Engineer: This site is a greasy strip of leucine, isoleucine and alanine, edged by lysines, arginines and glutamates. A binder has to cover the oily part without burying stray charge, and still satisfy the polar rim. The target is an XRE family transcriptional regulator from Paenibacillus, and the sequence may be only one domain of it. The binder is a 66-residue, three-helix miniprotein, and it serves as the first running best.

Target sequence: MLPVYAKRLKEARLKAKLTQVEVRQNSGINNKTLSGYENGVSEPDYETLKVLCDLYGVTTDWVLGNTNNPHSELTKAERDLAGKVILGDDSFVDVPIEFEGRMLTNEEKIKLQELAKLILRKDS
Starting binder: SAAARRVREAKGLIDDGIEMAENGAPHLIPQLTALLRYAQRHAKSPASLEIQRYLQRRIEEYLAKQ

Predicted starting complex, target first:
Amino acid sequence: MLPVYAKRLKEARLKAKLTQVEVRQNSGINNKTLSGYENGVSEPDYETLKVLCDLYGVTTDWVLGNTNNPHSELTKAERDLAGKVILGDDSFVDVPIEFEGRMLTNEEKIKLQELAKLILRKDS
Amino acid sequence: SAAARRVREAKGLIDDGIEMAENGAPHLIPQLTALLRYAQRHAKSPASLEIQRYLQRRIEEYLAKQ
């Protein structure tokens, strides 16, 4: 039985239409190491998990099984929501926001997060 | 006031994002648009509405130049 993280990492990679070699080219994570994660042989540390999640456009919470909701990665809920789930916490950095196959840089994500906090704040 | 400071800070961030889009990061425009659409549905405070109007105007100005 495959651990949730292993199953979801492979699913996310295939959904992003990336081969393991392309993941290495874009992230530096060795193909053999990635295969180990996807087969449950080893667990990525948090930093590695964040890199993979950023590349694939999914959240660490979804990969780790902390949510069963498949829309926590670029799902229907996400396309309406620029920041509802991501306001007020660090998970926005992990949310994949893709345009024409390009991921946002961390600087771009941080600026969008700060704007989202100001535009969506309910307390006044 | 806190509301005035909030609006001023948001306008600065919007200006920065538009400038980034003009200088090689046009992919930010769809993201700003998505944030605006979400805010229009969910955030109705006067400060948010003012920020939304400003964001909408800046996006429209950007698109008119393309």

Analyst: Every structure and every outcome here is computed from modelled complexes, not measured, so whether any of these designs really binds is unknown. In the starting model, the binder's helix 1 runs along the target's Leu115 and Leu118, helix 2 covers Leu112, Ala116 and Ile119, and helix 3 also meets Ile119.

Engineer: The first mutant has serine in place of Arg6 on helix 1 and arginine in place of Tyr38 on helix 2. What did the old residues do?

Analyst: Arg6 hydrogen-bonds to the backbone of the target's Leu118 and Arg121 and lies against both. Tyr38 covers Leu120. With both swaps, the mutant ranks worse than the running best, which stays. The model offers no trustworthy placement, so new contacts can't be read. Serine is probably too short to replace Arg6, and arginine brings charge to an oily spot, but the two effects can't be separated.

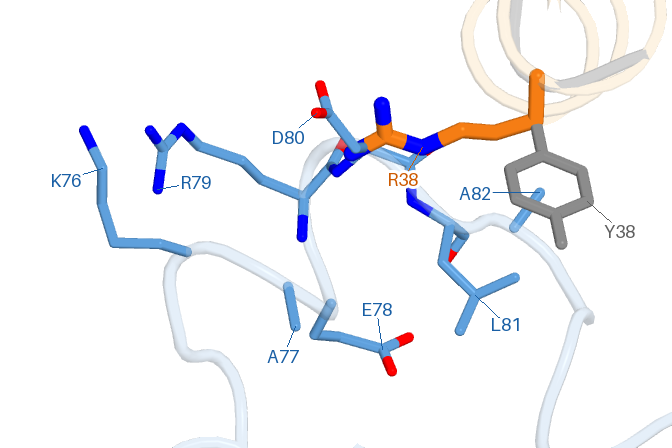
Arginine in place of Tyr38, laid onto the earlier design's pose, with the old side chain gray, the new one orange and target residues such as Glu78, Leu81 and Ala82 blue. The close-ups each come from a single predicted structure, whose polar contacts are dashed; the discussion ignores those that don't recur across predictions.

Engineer: Next, a single swap: phenylalanine in place of Ala10, on helix 1.

Analyst: Ala10 is a small residue resting on the target's Leu118. Computed binding goes down by a large margin, and the running best is kept. Again the model settles on no reliable pose. Since nothing else changed, the loss belongs to this swap, and the likely reason is size: a bulky ring where only a methyl group sat.

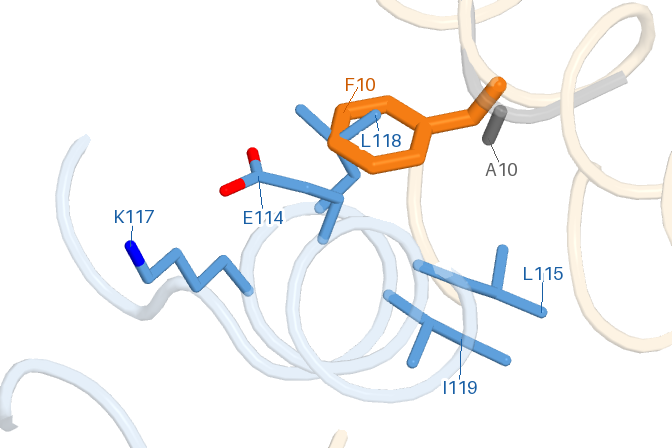
Phenylalanine in place of Ala10, laid onto the earlier design's pose, near the target's Leu115, Leu118 and Ile119.

Engineer: Now three swaps on helix 2: tryptophan in place of Leu32, glutamine in place of Tyr38 and lysine in place of Arg41.

Analyst: Leu32 touches the target's Leu112, Tyr38 covers Leu120, and Arg41 has no steady contact at this stage. This mutant comes out behind in the prediction, so it is dropped. Its placement is too uncertain to interpret. Polar glutamine may suit Leu120 poorly, as arginine might, but tryptophan's bulk could matter just as much.

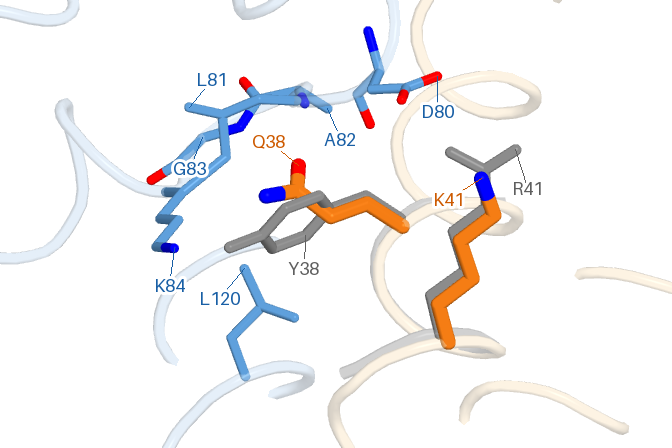
Glutamine in place of Tyr38 and lysine in place of Arg41, laid onto the earlier design's pose, near the target's Leu81, Ala82 and Leu120.

Engineer: The next mutant combines tyrosine in place of Arg6, aspartate in place of Ile14 and asparagine in place of Leu28.

Analyst: Arg6 holds the backbone of Leu118 and Arg121, Ile14 on helix 1 sits on Leu115, and Leu28 on helix 2 lies against Glu108. Together the swaps are predicted to weaken binding severely, and the running best stands. No dependable pose emerges. Aspartate's charge facing Leu115 is a plausible cause, though any of the three could contribute.

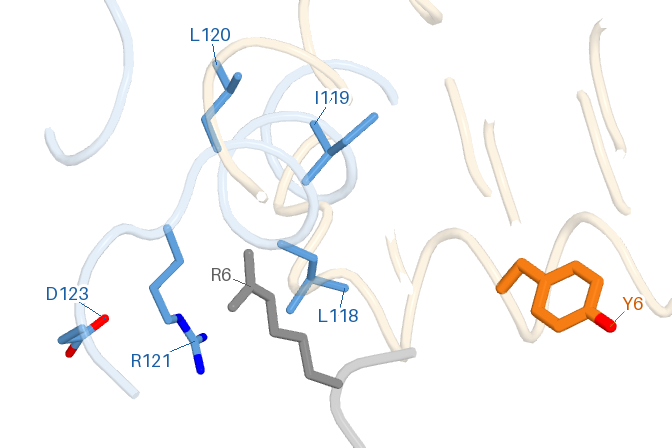
Tyrosine in place of Arg6, laid onto the earlier design's pose, near the target's Leu118, Arg121 and Asp123.

Engineer: Two swaps on helix 2 this time: tyrosine in place of Leu28 and leucine in place of Gln31.

Analyst: Leu28 touches only Glu108, while Gln31 lies on Leu104 and Leu112. This mutant ranks far better and becomes the running best, carrying both swaps forward. Tyr28 now reaches Glu108, Lys111 and Leu112 and hydrogen-bonds to the backbone of Leu112. Leu31 adds Phe99 and Glu108 to its old contacts. The binder also shifts: Leu35 gains Leu112 and Arg37 engages Glu73 and Glu78, while Asp16 loses its salt bridge with Lys111 and His27 lets go of Glu108. Leucine probably matches this oily patch better than glutamine, but the two swaps share the credit.

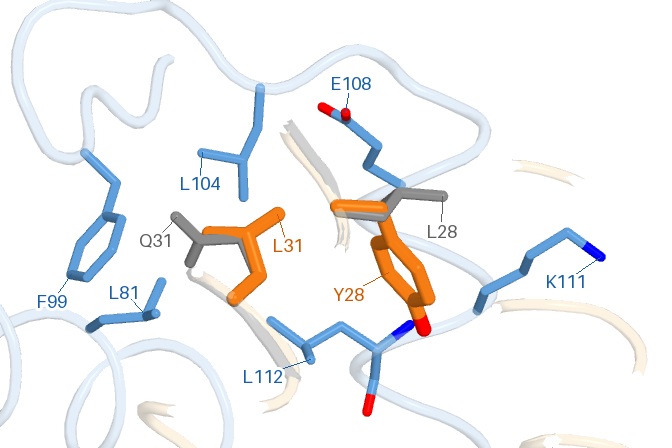
Tyrosine in place of Leu28 and leucine in place of Gln31, with the old binder laid onto the new pose, near the target's Phe99, Leu104, Glu108 and Leu112.

Engineer: On that background, isoleucine replaces Tyr38 on helix 2, glutamine replaces Glu60 and glutamate replaces Leu63, the last two on helix 3.

Analyst: Tyr38 now lies on the target's Ala82, Ile86 and Leu120, while Glu60 and Leu63 have no steady contact. Computed binding goes up, and all three swaps are carried forward. Ile38 keeps those contacts and adds Leu81, Gln60 only grazes Leu55, and Glu63 still touches nothing. Elsewhere, the backbone of His27 hydrogen-bonds to Arg102 and His42 meets Ile86, though Leu31 loses Leu112. A compact, oily side chain seems to suit this pocket, but the gain isn't isolated to it.

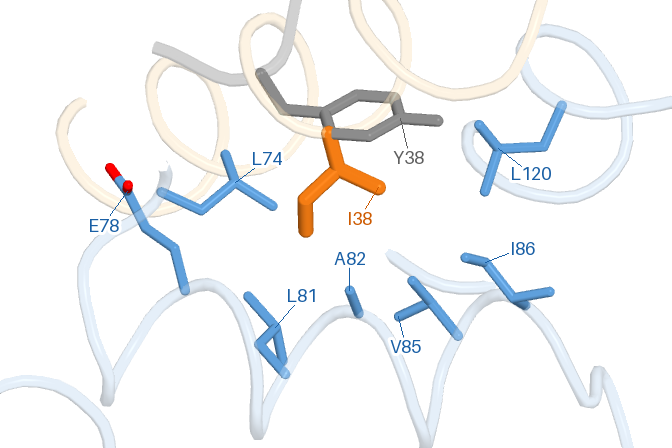
Isoleucine in place of Tyr38, near the target's Leu81, Ala82, Ile86 and Leu120.

Engineer: What about phenylalanine in place of His27 together with arginine in place of Ala39, both on helix 2?

Analyst: His27 lies against Arg102 and bonds to it through its backbone; Ala39 sits on Ile119. The pair falls far behind in the prediction, and the running best is unchanged. Yet Phe27 touches Phe99, Arg102 and Leu104, and Arg39 touches Ile119 and Leu120. The His27 backbone bond is gone, as is Tyr28's bond to Leu112. Contacts alone don't explain so large a drop; arginine's charge against oily residues may be part of it.

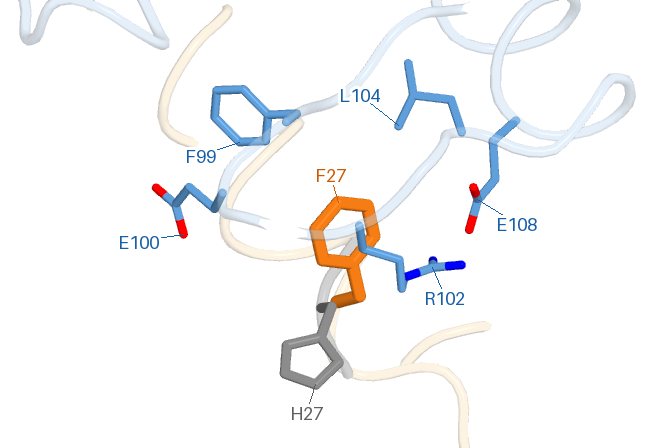
Phenylalanine in place of His27, with the old binder laid onto the new pose, near the target's Phe99, Arg102 and Leu104.

Engineer: The following mutant has methionine in place of Arg6 and glutamate in place of Leu31.

Analyst: Arg6 bonds to the backbone of Leu118 and Arg121 and forms a salt bridge with Asp123, despite sitting close to Arg121's like charge. Leu31 covers Phe99, Leu104 and Glu108. Predicted binding weakens greatly, so neither swap is kept. Met6 still touches Leu118 and Arg121 but has lost its polar bonds. Glu31 meets Phe99, Leu104 and Leu112 and bonds to the backbone of Glu100, yet the pose shifts and His27 loses Arg102. Glutamate's charge is probably a poor match for that oily patch, though the loss at Arg6 is mixed in.

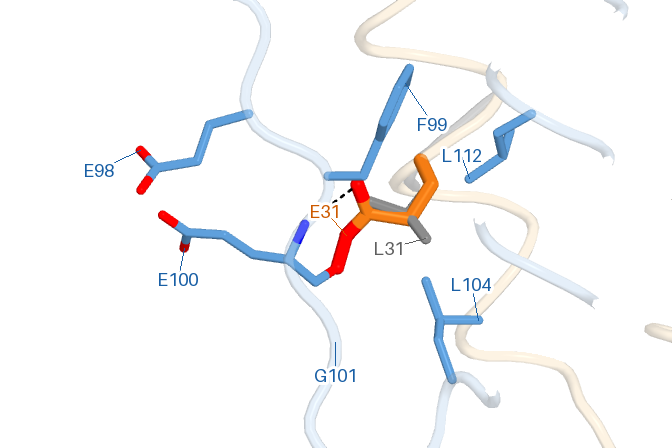
Glutamate in place of Leu31, with the old binder laid onto the new pose, near the target's Phe99, Glu100, Leu104 and Leu112.

Engineer: Then valine in place of Ile14, glutamine in place of Leu31 and tryptophan in place of His42, which is on helix 2.

Analyst: Ile14 sits on Leu115, Leu31 on Phe99, Leu104 and Glu108, and His42 on Ile86. This one ranks far worse, and the running best holds. Val14 keeps Leu115, Gln31 touches Leu104 and Leu112 but not Phe99, and Trp42 merely skims Leu74 and Ala82. Asp16 recovers its salt bridge with Lys111, evidently without rescuing the prediction. Glutamine's polarity is again a likely handicap, but three swaps changed at once.

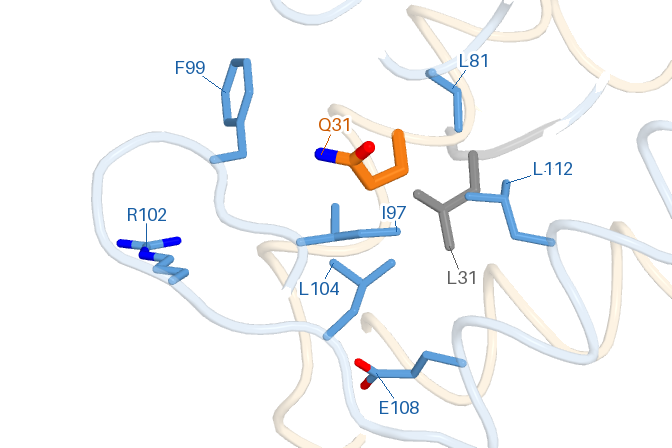
Glutamine in place of Leu31, near the target's Phe99, Leu104, Glu108 and Leu112.

Engineer: Now the polar rim: serine in place of Arg37 on helix 2 and aspartate in place of Arg53 on helix 3.

Analyst: Arg37 forms a salt bridge with Glu78 and hydrogen-bonds to Ser72 and to the backbone of Glu73. Arg53 lies against Lys17, a like charge. The mutant is predicted to bind much more weakly, so both arginines stay. Ser37 just brushes Leu74, and Asp53 finds no steady partner. Serine has neither the length nor the charge to replace Arg37, which probably accounts for some of the loss; Arg53's share is unknown.

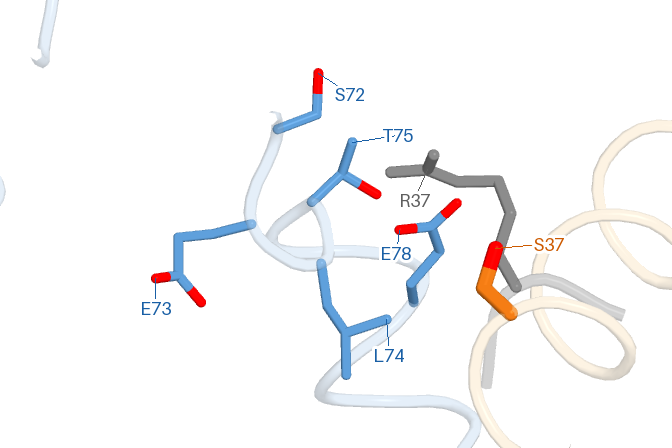
Serine in place of Arg37, near the target's Ser72, Glu73, Leu74 and Glu78.

Engineer: One swap alone: glutamine in place of Pro46, at the start of helix 3.

Analyst: Pro46 has no steady contact with the target. The mutant comes out ahead in the prediction and is the new running best, with Gln46 carried forward. Gln46 now lies against Lys17, Leu49 gains Ala16 and Lys17, and Leu31 regains Leu112. In exchange, Gln40 and Arg41 lose contacts with His71. The improvement belongs to this swap, plausibly because a longer, polar side chain can reach Lys17.

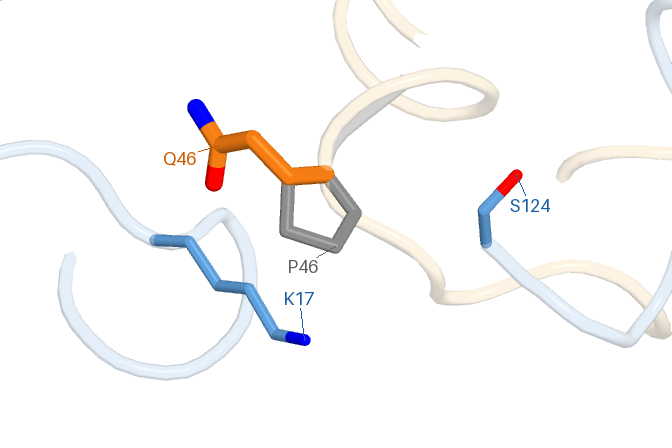
Glutamine in place of Pro46, with the old binder laid onto the new pose, near the target's Lys17 and Ser124.

Engineer: Phenylalanine in place of His27 returns, now with lysine in place of Leu35 on helix 2.

Analyst: His27 hydrogen-bonds to Arg102, and Leu35 lies in the middle of the oily strip, on Leu112, Leu115, Ala116 and Ile119. Computed binding drops sharply, and the running best remains. No pose is firm enough to show what replaces those contacts. Lysine's charge among those residues is the likelier problem, though Phe27 was also present.

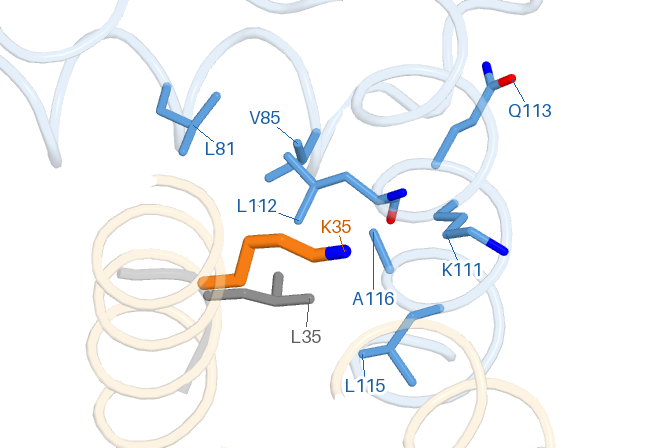
Lysine in place of Leu35, laid onto the earlier design's pose, near the target's Leu112, Leu115 and Ala116.

Engineer: The next mutant has leucine in place of Tyr28, proline in place of Gln46 and glutamate in place of Gln60. Those are all starting residues.

Analyst: Yes, it reverses three carried swaps. Tyr28 holds Glu108, Lys111 and Leu112, Gln46 touches Lys17, and Gln60 hydrogen-bonds to Asp54. The reversal ranks worse, so the three swaps stay in. Leu28 keeps only Glu108, Pro46 and Glu60 touch nothing steadily, and Leu35 loses Leu112. Glutamate would also bring negative charge towards Asp54, but the loss can't be divided among the three.

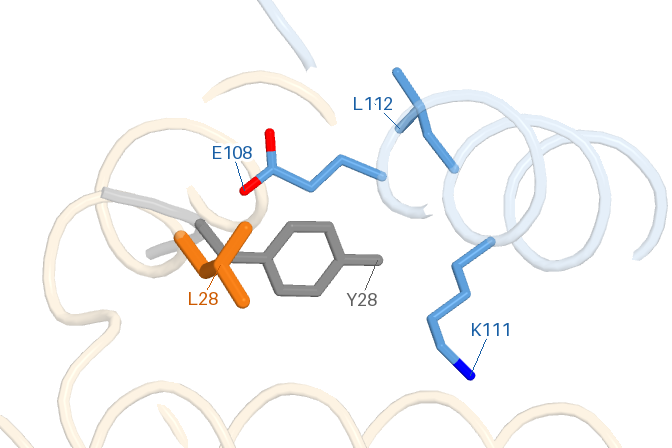
Leucine in place of Tyr28, near the target's Glu108, Lys111 and Leu112.

Engineer: Consider asparagine in place of Glu9 and leucine in place of Met20, both on helix 1, plus glutamate in place of Arg53.

Analyst: Glu9 touches Leu118, and Met20 lies on Glu107 and Lys111. Arg53 now bonds to the backbone of Ala16 and covers Leu18 and Leu55. Together the swaps are predicted to weaken binding, and none is adopted. Asn9 barely meets Leu118, Leu20 keeps both old contacts, and Glu53 forms a salt bridge with Lys17. That opposite-charge pairing doesn't make up for whatever is lost, perhaps including Arg53's bond to Ala16.

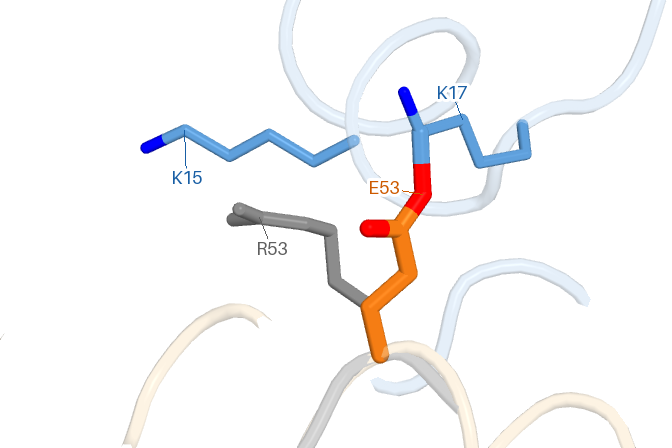
Glutamate in place of Arg53, with the old binder laid onto the new pose, near the target's Lys15 and Lys17.

Engineer: Another triple: phenylalanine in place of Ile14, glutamate in place of Asp16 and glutamate in place of Lys44, in the loop before helix 3.

Analyst: Ile14 sits on Leu115, while Asp16 grazes Lys111 and Lys44 grazes Lys17 and His71. The prediction is essentially level, so the running best stays as it was. Phe14 still covers Leu115, Glu16 gains a salt bridge with Lys111, and Glu44 only skims Lys17. Tyr28, however, loses Leu112. These gains and losses may offset one another.

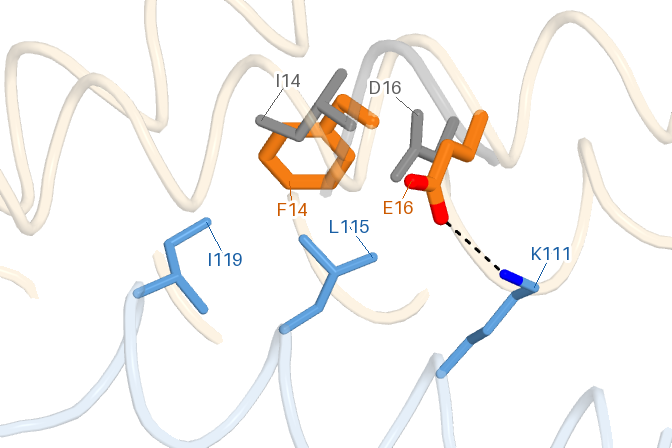
Phenylalanine in place of Ile14 and glutamate in place of Asp16, near the target's Lys111, Leu115 and Ile119.

Engineer: A single swap again: methionine in place of Arg41, on helix 2.

Analyst: Arg41 now lies on His71 and Leu74 and hydrogen-bonds to the backbone of Ser72. Without it, the mutant comes out behind in the prediction, and arginine is retained. Met41 keeps Leu74 but not His71 or the bond to Ser72, and Arg37 also loses its bond to Ser72. Methionine's side chain is uncharged and can't offer arginine's hydrogen bonds, a probable reason for the drop.

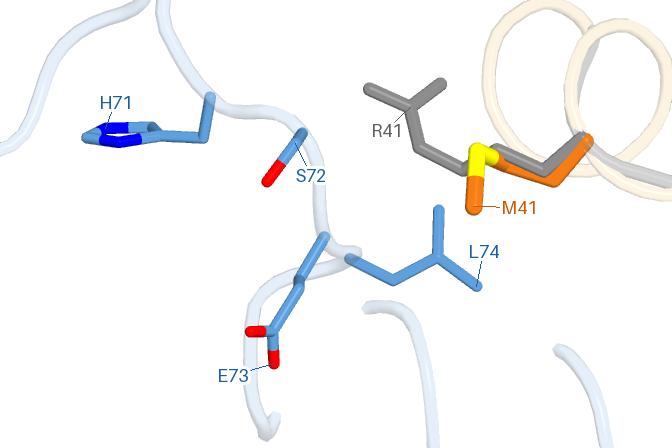
Methionine in place of Arg41, near the target's His71, Ser72 and Leu74.

Engineer: And proline in place of Leu35 with glutamine in place of Arg53?

Analyst: Leu35 spans Leu112, Leu115, Ala116 and Ile119; Arg53 holds the backbone of Ala16 and covers Leu18 and Leu55. The pair ranks far worse, leaving the running best in place. The model can't place this mutant with confidence. Proline fits poorly inside a helix and is smaller than leucine, so it is the prime suspect, though not proven.

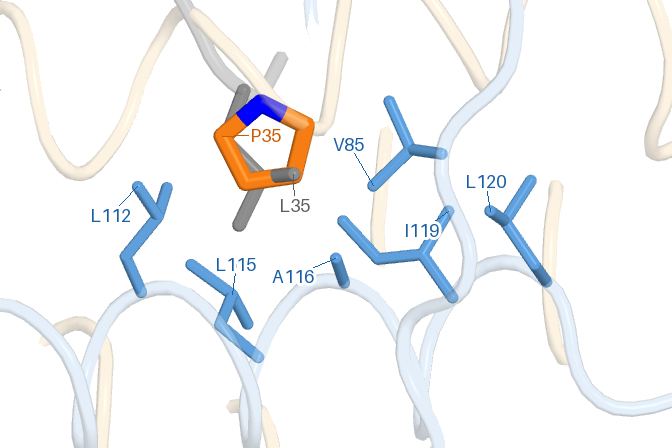
Proline in place of Leu35, near the target's Leu112, Leu115, Ala116 and Ile119.

Engineer: So which design finishes as the overall best?

Analyst: The one that gained Gln46. It also carries Tyr28, Leu31, Ile38, Gln60 and Glu63, and it is predicted to bind far better than the starting design.

Final sequence: SAAARRVREAKGLIDDGIEMAENGAPHYIPLLTALLRIAQRHAKSQASLEIQRYLQRRIQEYEAKQ

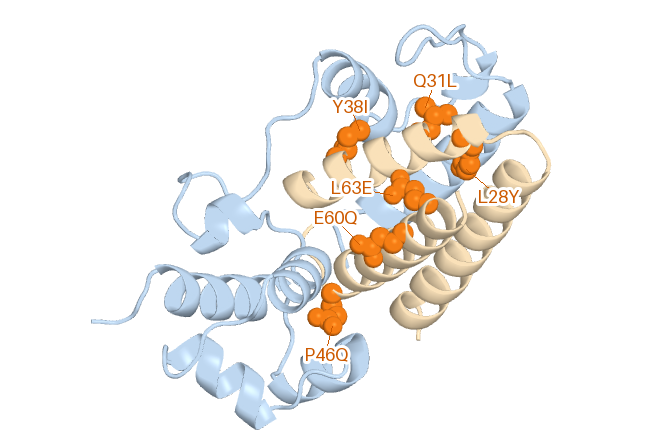
The whole final complex, with the target pale blue, the binder pale orange and the side chains that differ from the start shown as orange spheres.

Engineer: What does this target want from a binder?

Analyst: The predictions favor an oily core on helix 2. Position 35 wants leucine against Leu112, Leu115, Ala116 and Ile119; mutants with lysine or proline there fare far worse. Position 31 also favors leucine, since glutamine and glutamate both appear in losing mutants. Position 38 does best with isoleucine, and position 28 with tyrosine, which adds a polar bond to its oily contact. All of these were tested alongside other swaps, so the doubt remains.

Engineer: And around that core?

Analyst: Helix 1 needs a small residue at position 10, where phenylalanine alone is very costly, and an oily one at position 14. The rim favors arginine at positions 6, 37, 41 and 53, with the cleanest evidence at 41, and glutamine at 46, also tested alone. What to avoid is charge facing the leucines, bulk where helix 1 sits close, and short or oily replacements for arginines that hold the rim. A new contact is no guarantee either: several mutants gained some and still ranked worse.